Nanobody design against phosphocarrier protein HPr

The target was phosphocarrier protein HPr from Lacrimispora saccharolytica.

Target sequence: MKAFDYTVREQSGIHARPAVKLAMESQKYNSRIILFLDEKTADASDVMAIMGLNIKFDDIIRVEITGTDEDTAYEGLRDFLFNRLPY

Starting nanobody, numbered sequentially along the chain: QVQLQESGGGLVQAGDSLRLSCTTSGSTLSLFSMGWFRQAPGEEREFGASILHTGGTNYADSVKGRFTISRDNAKNTVYLQMNSLKAEDTAVYYCAAFYFRGSDYSDFHIYWGQGTQVTVSS

Predicted structure:
């Protein structure tokens, strides 16, 4: 298992469009990717589950990654969240 | 134009079961990921359950083990079986459909039904 925290930089939070981008990025990997916010969880491959977390600016989400390609998914998702999603 | 119509809501007692239905028109259900959200008065709309176009399902922690989402693509219908209902399940329940096309994720659509009231009295 690989895990990291992300402080949300999107000023409108992770609503429909960012949620779609995150889900599509997550679907590139064979690993199971779970998002955590305030004791709630969502499968990161599911746009509707992500939207249901109601993630807001400055929220801290934990990303947990488990699977055969978890090292690749860890690096890919960190790059995506820190460098591509906000911009 | 995709349209969603929920049905099956009503007033029930705590511990009862209820089955919601959502019928799609204007497109083929099998192309969509489908879900159920709910909204209690004064609350944000909250995720309940989803069934992906690939067949996978996801549930909110608050409903796991009690709710089951299923789909019948031949009938263009998605179901939410709600067992062991509690007062805190009282809400308007919305069906949602998600669809995208293209490889760059820029062309996506989310459709919502008008909602069906579920009231659970103790």
């Amino acid at each position: 298992m690989k895990a990291f925290d992300y402080t949300v930089r999107e000023q409108s939070g992770i609503h429909a469009r960012p949620a779609v981008k995150l889900a599509m990025e997550s679907q590139k990997y064979n690993s199971r990717i779970i998002l955590f916010l305030d004791e709630k969880t969502a499968d990161a491959s599911d746009v509707m589950a992500i939207m249901g977390l109601n993630i807001k600016f400055d929220d801290i989400i934990r990303v947990e990654i488990t699977g055969t390609d978890e090292d690749t998914a860890y690096e890919g998702l960190r790059d995506f969240l820190f460098n591509r999603l906000p911009y | 134009q995709v349209q969603l119509q929920e049905s099956g809501g009503g007033l029930v007692q705590a511990g009862d079961s209820l089955r919601l239905s959502c019928t799609t028109s204007g497109s083929t259900l099998s192309l969509f990921s489908m879900g159920w959200f709910r909204q209690a008065p004064g609350e944000e709309r909250e995720f309940g359950a989803s069934i992906l176009h690939t067949g996978g399902t996801n549930y909110a922690d608050s409903v796991k083990g009690r709710f089951t989402i299923s789909r019948d693509n031949a009938k263009n219908t998605v179901y939410l079986q709600m067992n062991s209902l509690k007062a805190e399940d009282t809400a308007v329940y919305y069906c949602a459909a998600f669809y995208f096309r293209g490889s760059d994720y820029s062309d996506f659509h989310i459709y919502w039904g008008q909602g069906t009231q579920v009231t659970v009295s103790s």

All structures and binding outcomes here were computed predictions, judged by a model's scoring of the interface rather than by measurement.

1. The first candidate swapped G to K at position 35 in CDR1, where the glycine only grazed target M48. It was far inferior by the score, and the starting design remained the current lead. The model could not place the variant on HPr with confidence. A long, charged side chain probably had no room beside the greasy methionine.

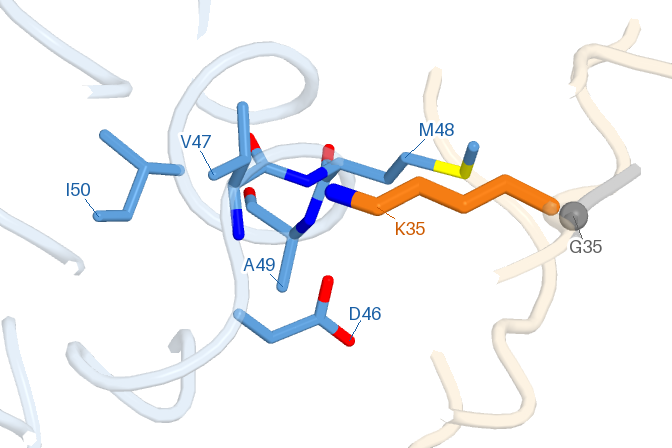
G to K at position 35, overlaid on the earlier pose near target D46, V47 and M48, with the old side chain gray, the new one orange and target residues blue. Each close-up shows one of several predicted models, with close polar atoms joined by dashes; the description keeps to bonds found in a majority of the models.

2. Three swaps came together: L to F at position 52 and G to R at position 56 in CDR2, and R to P at position 101 in CDR3. L52 had rested against target D46, while the other two had no lasting contact. This candidate came out ahead in the prediction and became the current lead. F52 still lay against D46, and R56 formed a salt bridge with target D43 and a hydrogen bond to target S45. P101 stayed off the target, and binder E44 lost its hydrogen bond to target N54. A positive charge beside an acidic patch was a plausible source of the gain, though no swap was tested alone.

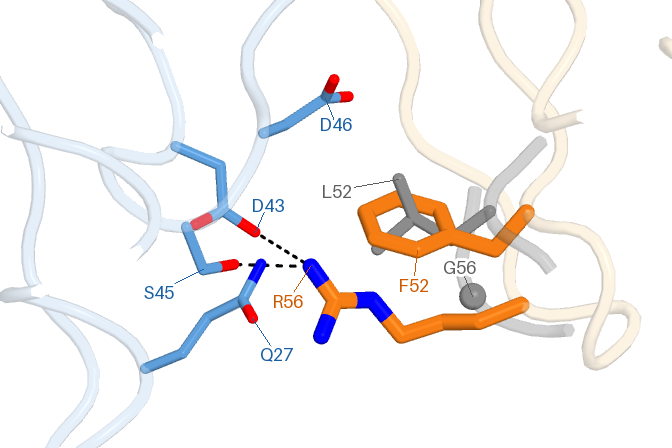
L to F at position 52 and G to R at position 56, with target D43, S45 and D46.

3. Next came S to A at position 50 in CDR2, with A to L at position 96 and F to L at position 98 in CDR3. S50 had hydrogen-bonded to target D46, both S50 and A96 had touched target M48, and F98 had covered target V20 and V47. The set was predicted to destabilize the complex severely and was dropped. A50 and L96 still met M48, L98 kept only V47, and binder F100 picked up V20. The bond from position 50 to D46 vanished, as did R56's links to the target and binder Y105's contact with target K21. The missing hydroxyl or crowding around M48 could have been responsible.

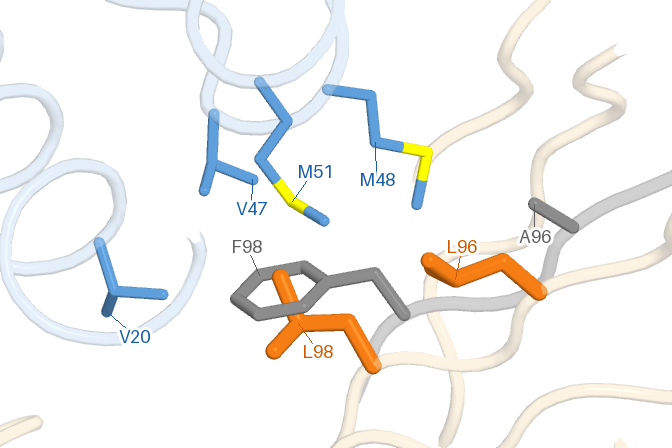
F to L at position 98 and A to L at position 96, with target V20, V47, M48 and M51.

4. This candidate changed A to L at position 97, a CDR3 residue that just brushed target M48. By the model, it was much less likely to bind than the current lead. L97 made no consistent contact with the target, binder Y105 let go of target K21, and binder F100 gained target V20. The leucine may have disturbed the base of the loop, but the contacts did little to explain so large a drop.

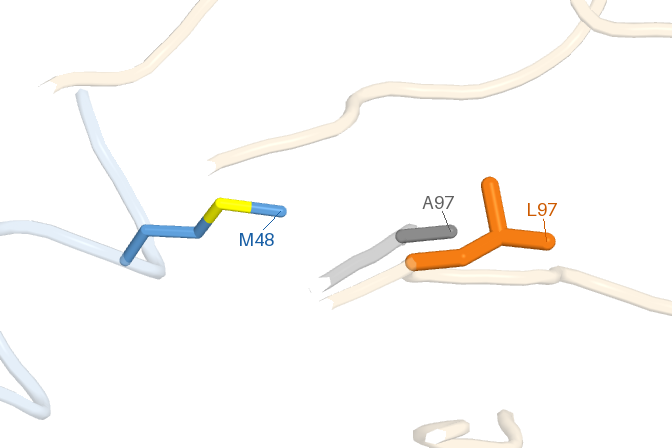
A to L at position 97, with target M48.

5. The swaps here were S to R at position 33 in CDR1, F to L at position 52 and Y to W at position 105 in CDR3. S33 had skimmed target M48, F52 had lain against target D46, and Y105 against target K21 and M24. The candidate fell far behind in the prediction. R33 still only skimmed M48, and W105 kept the tyrosine's partners. L52 lost D46, and binder R56 lost its hydrogen bond to target S45. A looser CDR2 or a charge near M48 might have caused the loss, but the effects could not be separated.

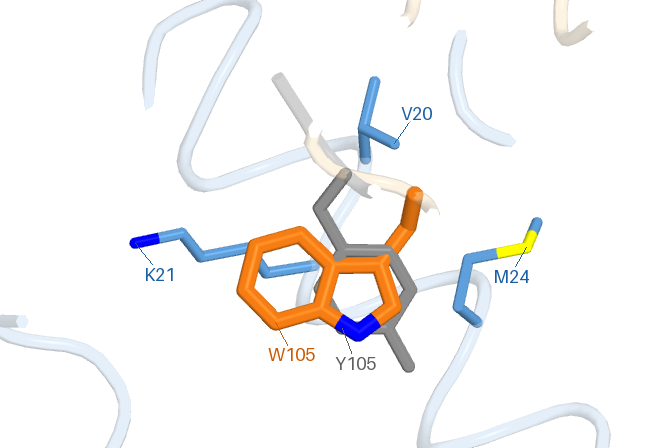
Y to W at position 105, with target V20, K21 and M24.

6. N to K at position 58 in CDR2 was paired with F to W at position 100 in CDR3. N58 had hydrogen-bonded to target D43 and D46, and F100 had leaned on target M24. The score rated this pair far inferior to the current lead. K58 made a salt bridge with D43 but gave up D46, binder R56 lost its bond to target S45, and W100 stayed on M24. The short amide may have fitted between the aspartates better than a second positive charge, although the bulkier tryptophan could also have been at fault.

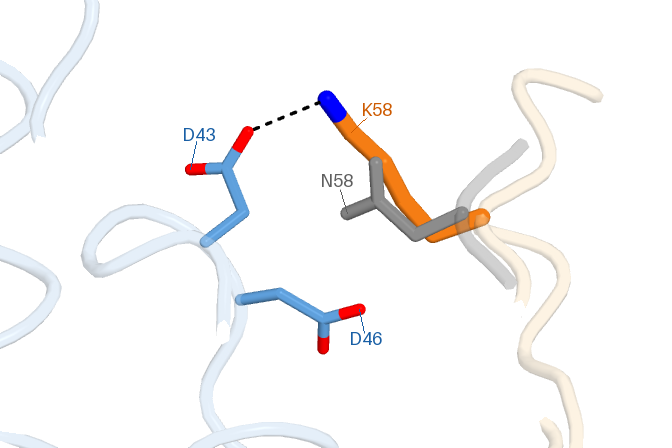
N to K at position 58, with target D43 and D46.

7. This candidate combined S to R at position 50, R to A at position 56 and A to K at position 96. S50 had bonded to target D46 and, like A96, touched target M48, while R56 had held target D43 and S45. Predicted binding was far weaker, and the swaps were discarded. No reliable docked structure emerged. Putting long, charged side chains beside M48 while removing the arginine that paired with D43 probably asked too much of the site.

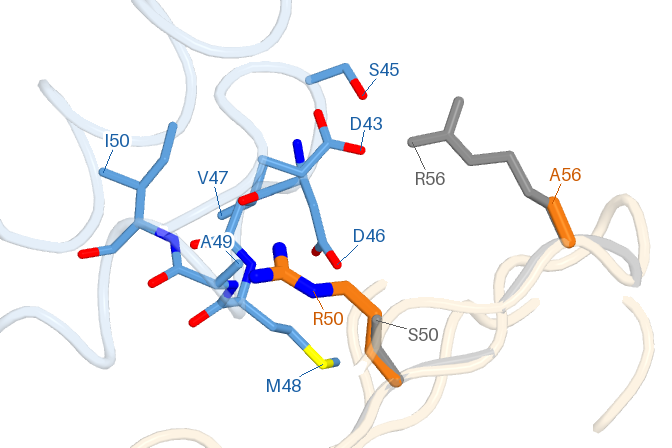
S to R at position 50 and R to A at position 56, overlaid on the earlier pose near target D43, S45, D46 and M48.

8. F to L at position 98 was then tried alone, replacing the ring that touched target V20 and V47. It was predicted to stabilize the complex, and the candidate became the current lead. L98 kept V47, while binder F100 took over the contact with V20. The smaller side chain may have let the two share this hydrophobic surface more comfortably. The result also suggested that candidate 3 had suffered from its swaps at position 50 or 96, or from the combination.

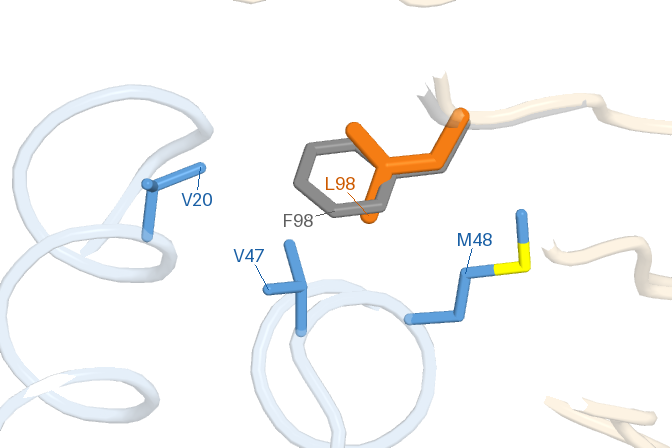
F to L at position 98, with target V20, V47 and M48.

9. In CDR1, L to I at position 31 altered a residue with no regular target contact. The prediction came out about level, so the current lead kept its leucine. I31 also stayed clear of HPr, as might be expected of a conservative swap away from the interface.

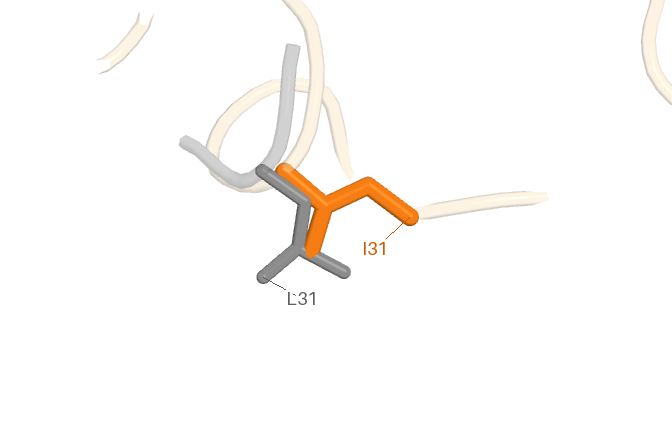
L to I at position 31, with no target residue near enough to draw.

10. The same exchange ran in reverse in CDR3, I to L at position 110, where the isoleucine sat against target M51. The score hardly distinguished this candidate from the current lead, and it was not kept. L110 met M51 as well, so that methionine apparently accepted either branching pattern.

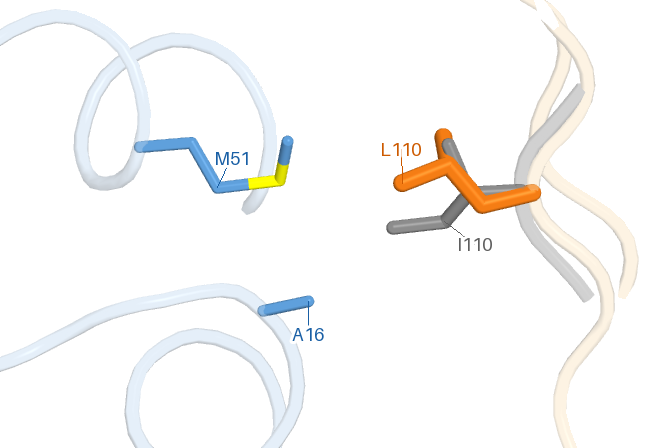
I to L at position 110, with target A16 and M51.

11. F to L at position 108 replaced a CDR3 ring that lay across A16, R17 and V20 on a target helix. The model judged this candidate much less likely to bind. L108 reached the same residues, and binder S50 gained contact with target M48, so a simple tally of partners missed the problem. The broad, flat ring probably covered the helix more fully than leucine could.

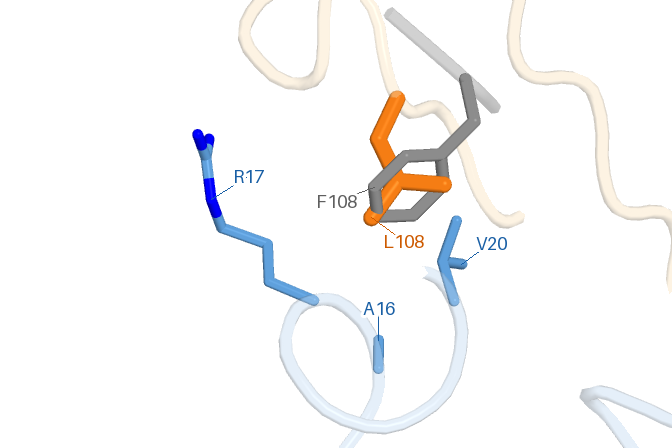
F to L at position 108, with target A16, R17 and V20.

12. Two CDR2 swaps followed, S to V at position 50 and R to S at position 56. S50 had hydrogen-bonded to target D46, and R56 had engaged target D43 and S45. Together they were predicted to destabilize the complex greatly. V50 touched target M48 instead, S56 no longer reached HPr, and binder F37 gained target G52. The added nonpolar contacts seemingly could not make up for the lost polar bonds.

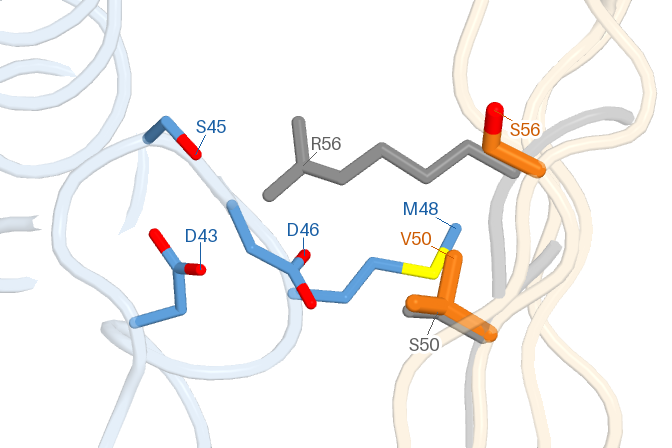
S to V at position 50 and R to S at position 56, with target D43, S45, D46 and M48.

13. Another candidate made the swap T to P at position 28, a CDR1 site that lay off the interface. It was neither superior nor inferior by the score, and the threonine stayed. P28 also lacked a target partner, and the loop appeared to tolerate the stiffer backbone without benefiting from it.

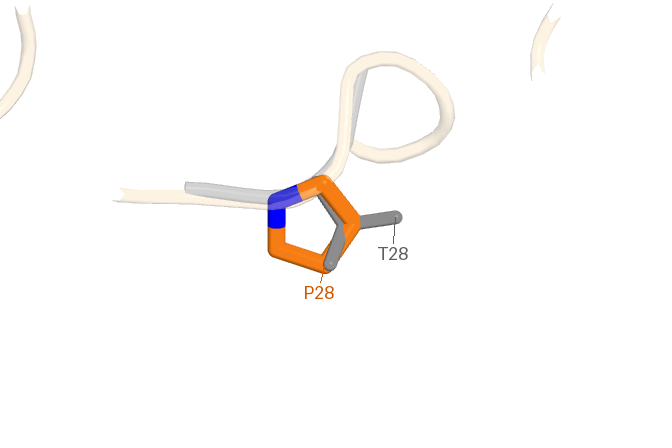
T to P at position 28, with no target residue near enough to draw.

14. F to D at position 108 put an acid in place of the ring on target A16, R17 and V20. This came out far behind the current lead in the prediction. D108 held on to none of them and made no salt bridge with R17. Binder I110 picked up A16 and binder S50 touched target M48, while framework D61 lost its hydrogen bond to target T41. Taken with the leucine result, this suggested that the site needed a large nonpolar surface.

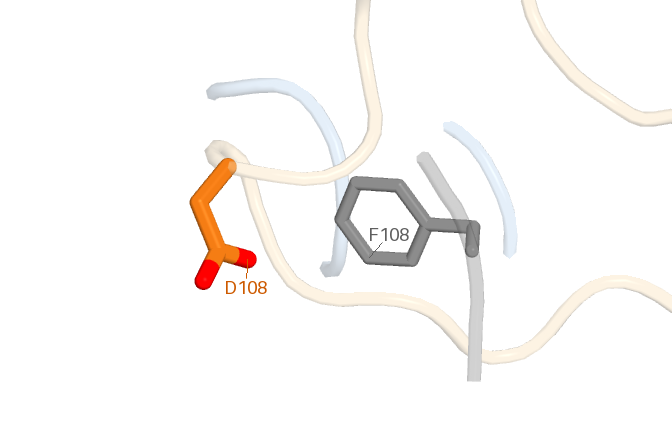
F to D at position 108, with the old binder overlaid on the new pose and no target residue near enough to draw.

15. F to L at position 52 and R to G at position 56 restored the starting residues, alongside H to Y at position 109 in CDR3. F52 had touched target D46, R56 had held target D43 and S45, and H109 had no stable partner. The candidate was inferior by the score and was set aside. None of the new residues kept in contact with HPr, although binder N58 settled against D46. This supported the idea that the CDR2 swaps had helped candidate 2, with the caveat that Y109 was not tested separately.

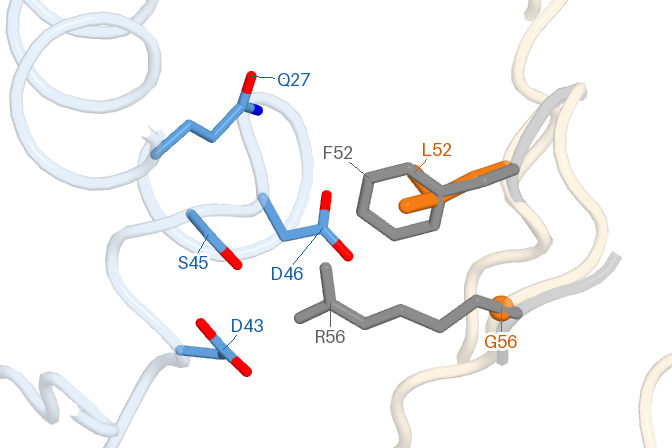
F to L at position 52 and R to G at position 56, with target D43, S45 and D46.

16. A to V at position 97 enlarged the alanine at the fringe of target M48. By the model, binding was about as likely as before, and the current lead stood. V97 still only grazed M48, and binder S50 gained contact with that residue. The position seemed to have room for valine, though not for the longer leucine tried on an earlier lead.

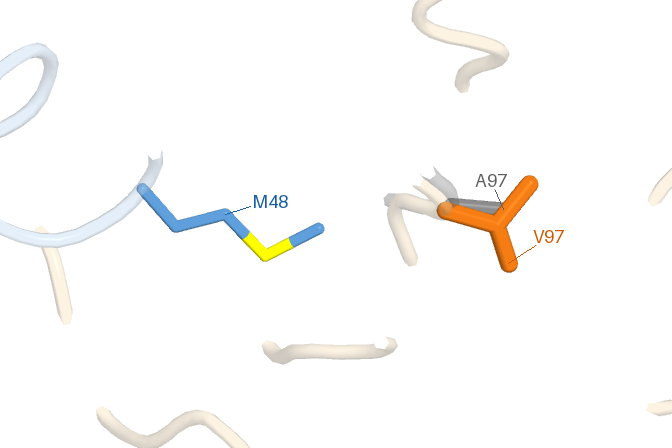
A to V at position 97, with target M48.

17. M to L at position 34 in CDR1 came with S to E at position 106 in CDR3. M34 had lightly touched target M48, and S106 had made a backbone hydrogen bond to target R17. The pair came out ahead in the prediction and became the current lead. L34 remained marginal to the interface, while E106 kept the backbone bond and added a salt bridge with target K21. That charge pairing was the likelier explanation, but a contribution from L34 could not be excluded.

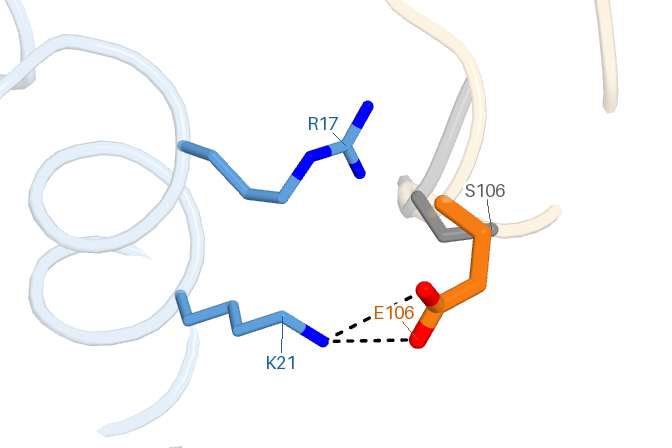
S to E at position 106, with target R17 and K21.

Candidate 17 was the best design overall, far superior to the start by the score and with a confidently predicted interface. It carried L34, F52, R56, L98, P101 and E106.

Final sequence: QVQLQESGGGLVQAGDSLRLSCTTSGSTLSLFSLGWFRQAPGEEREFGASIFHTGRTNYADSVKGRFTISRDNAKNTVYLQMNSLKAEDTAVYYCAALYFPGSDYEDFHIYWGQGTQVTVSS

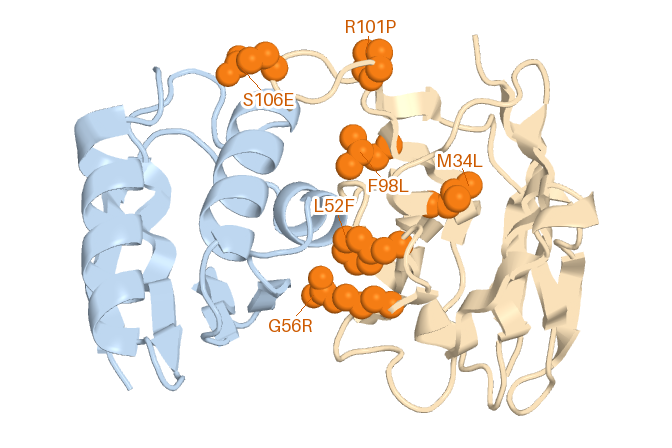
The final complex, with the target pale blue, the binder pale orange and the side chains that differ from the start as orange spheres.

The predictions favored a binder that covered HPr's hydrophobic helical surface with well-fitted nonpolar side chains. Binder F37 and F47 met target M48, L98 met V47, F100 met V20, Y105 met M24, and I110 and W112 met M51. The clearest single preference was for the aromatic ring of binder F108 over target A16, R17 and V20. Position 98 did better with leucine than phenylalanine, and position 110 took isoleucine or leucine.

Around that surface, the model favored matched polar groups. Binder S50 and N58 hydrogen-bonded to target D46, with F52 alongside, and binder R56 engaged target D43 and S45. Binder E106 paired with target K21, although these CDR preferences all rested on combined swaps. From the framework, E44 paired with target K56, R45 made a backbone bond to target N54, and D61 bonded to target T41.

The changes to avoid, by these predictions, were lysine at binder position 35, leucine at 97, and leucine or aspartate at 108. Combinations that put long or charged side chains near target M48, or removed binder S50, R56 or N58, also fared poorly. The swaps tried away from the interface, at positions 28 and 31, made little difference.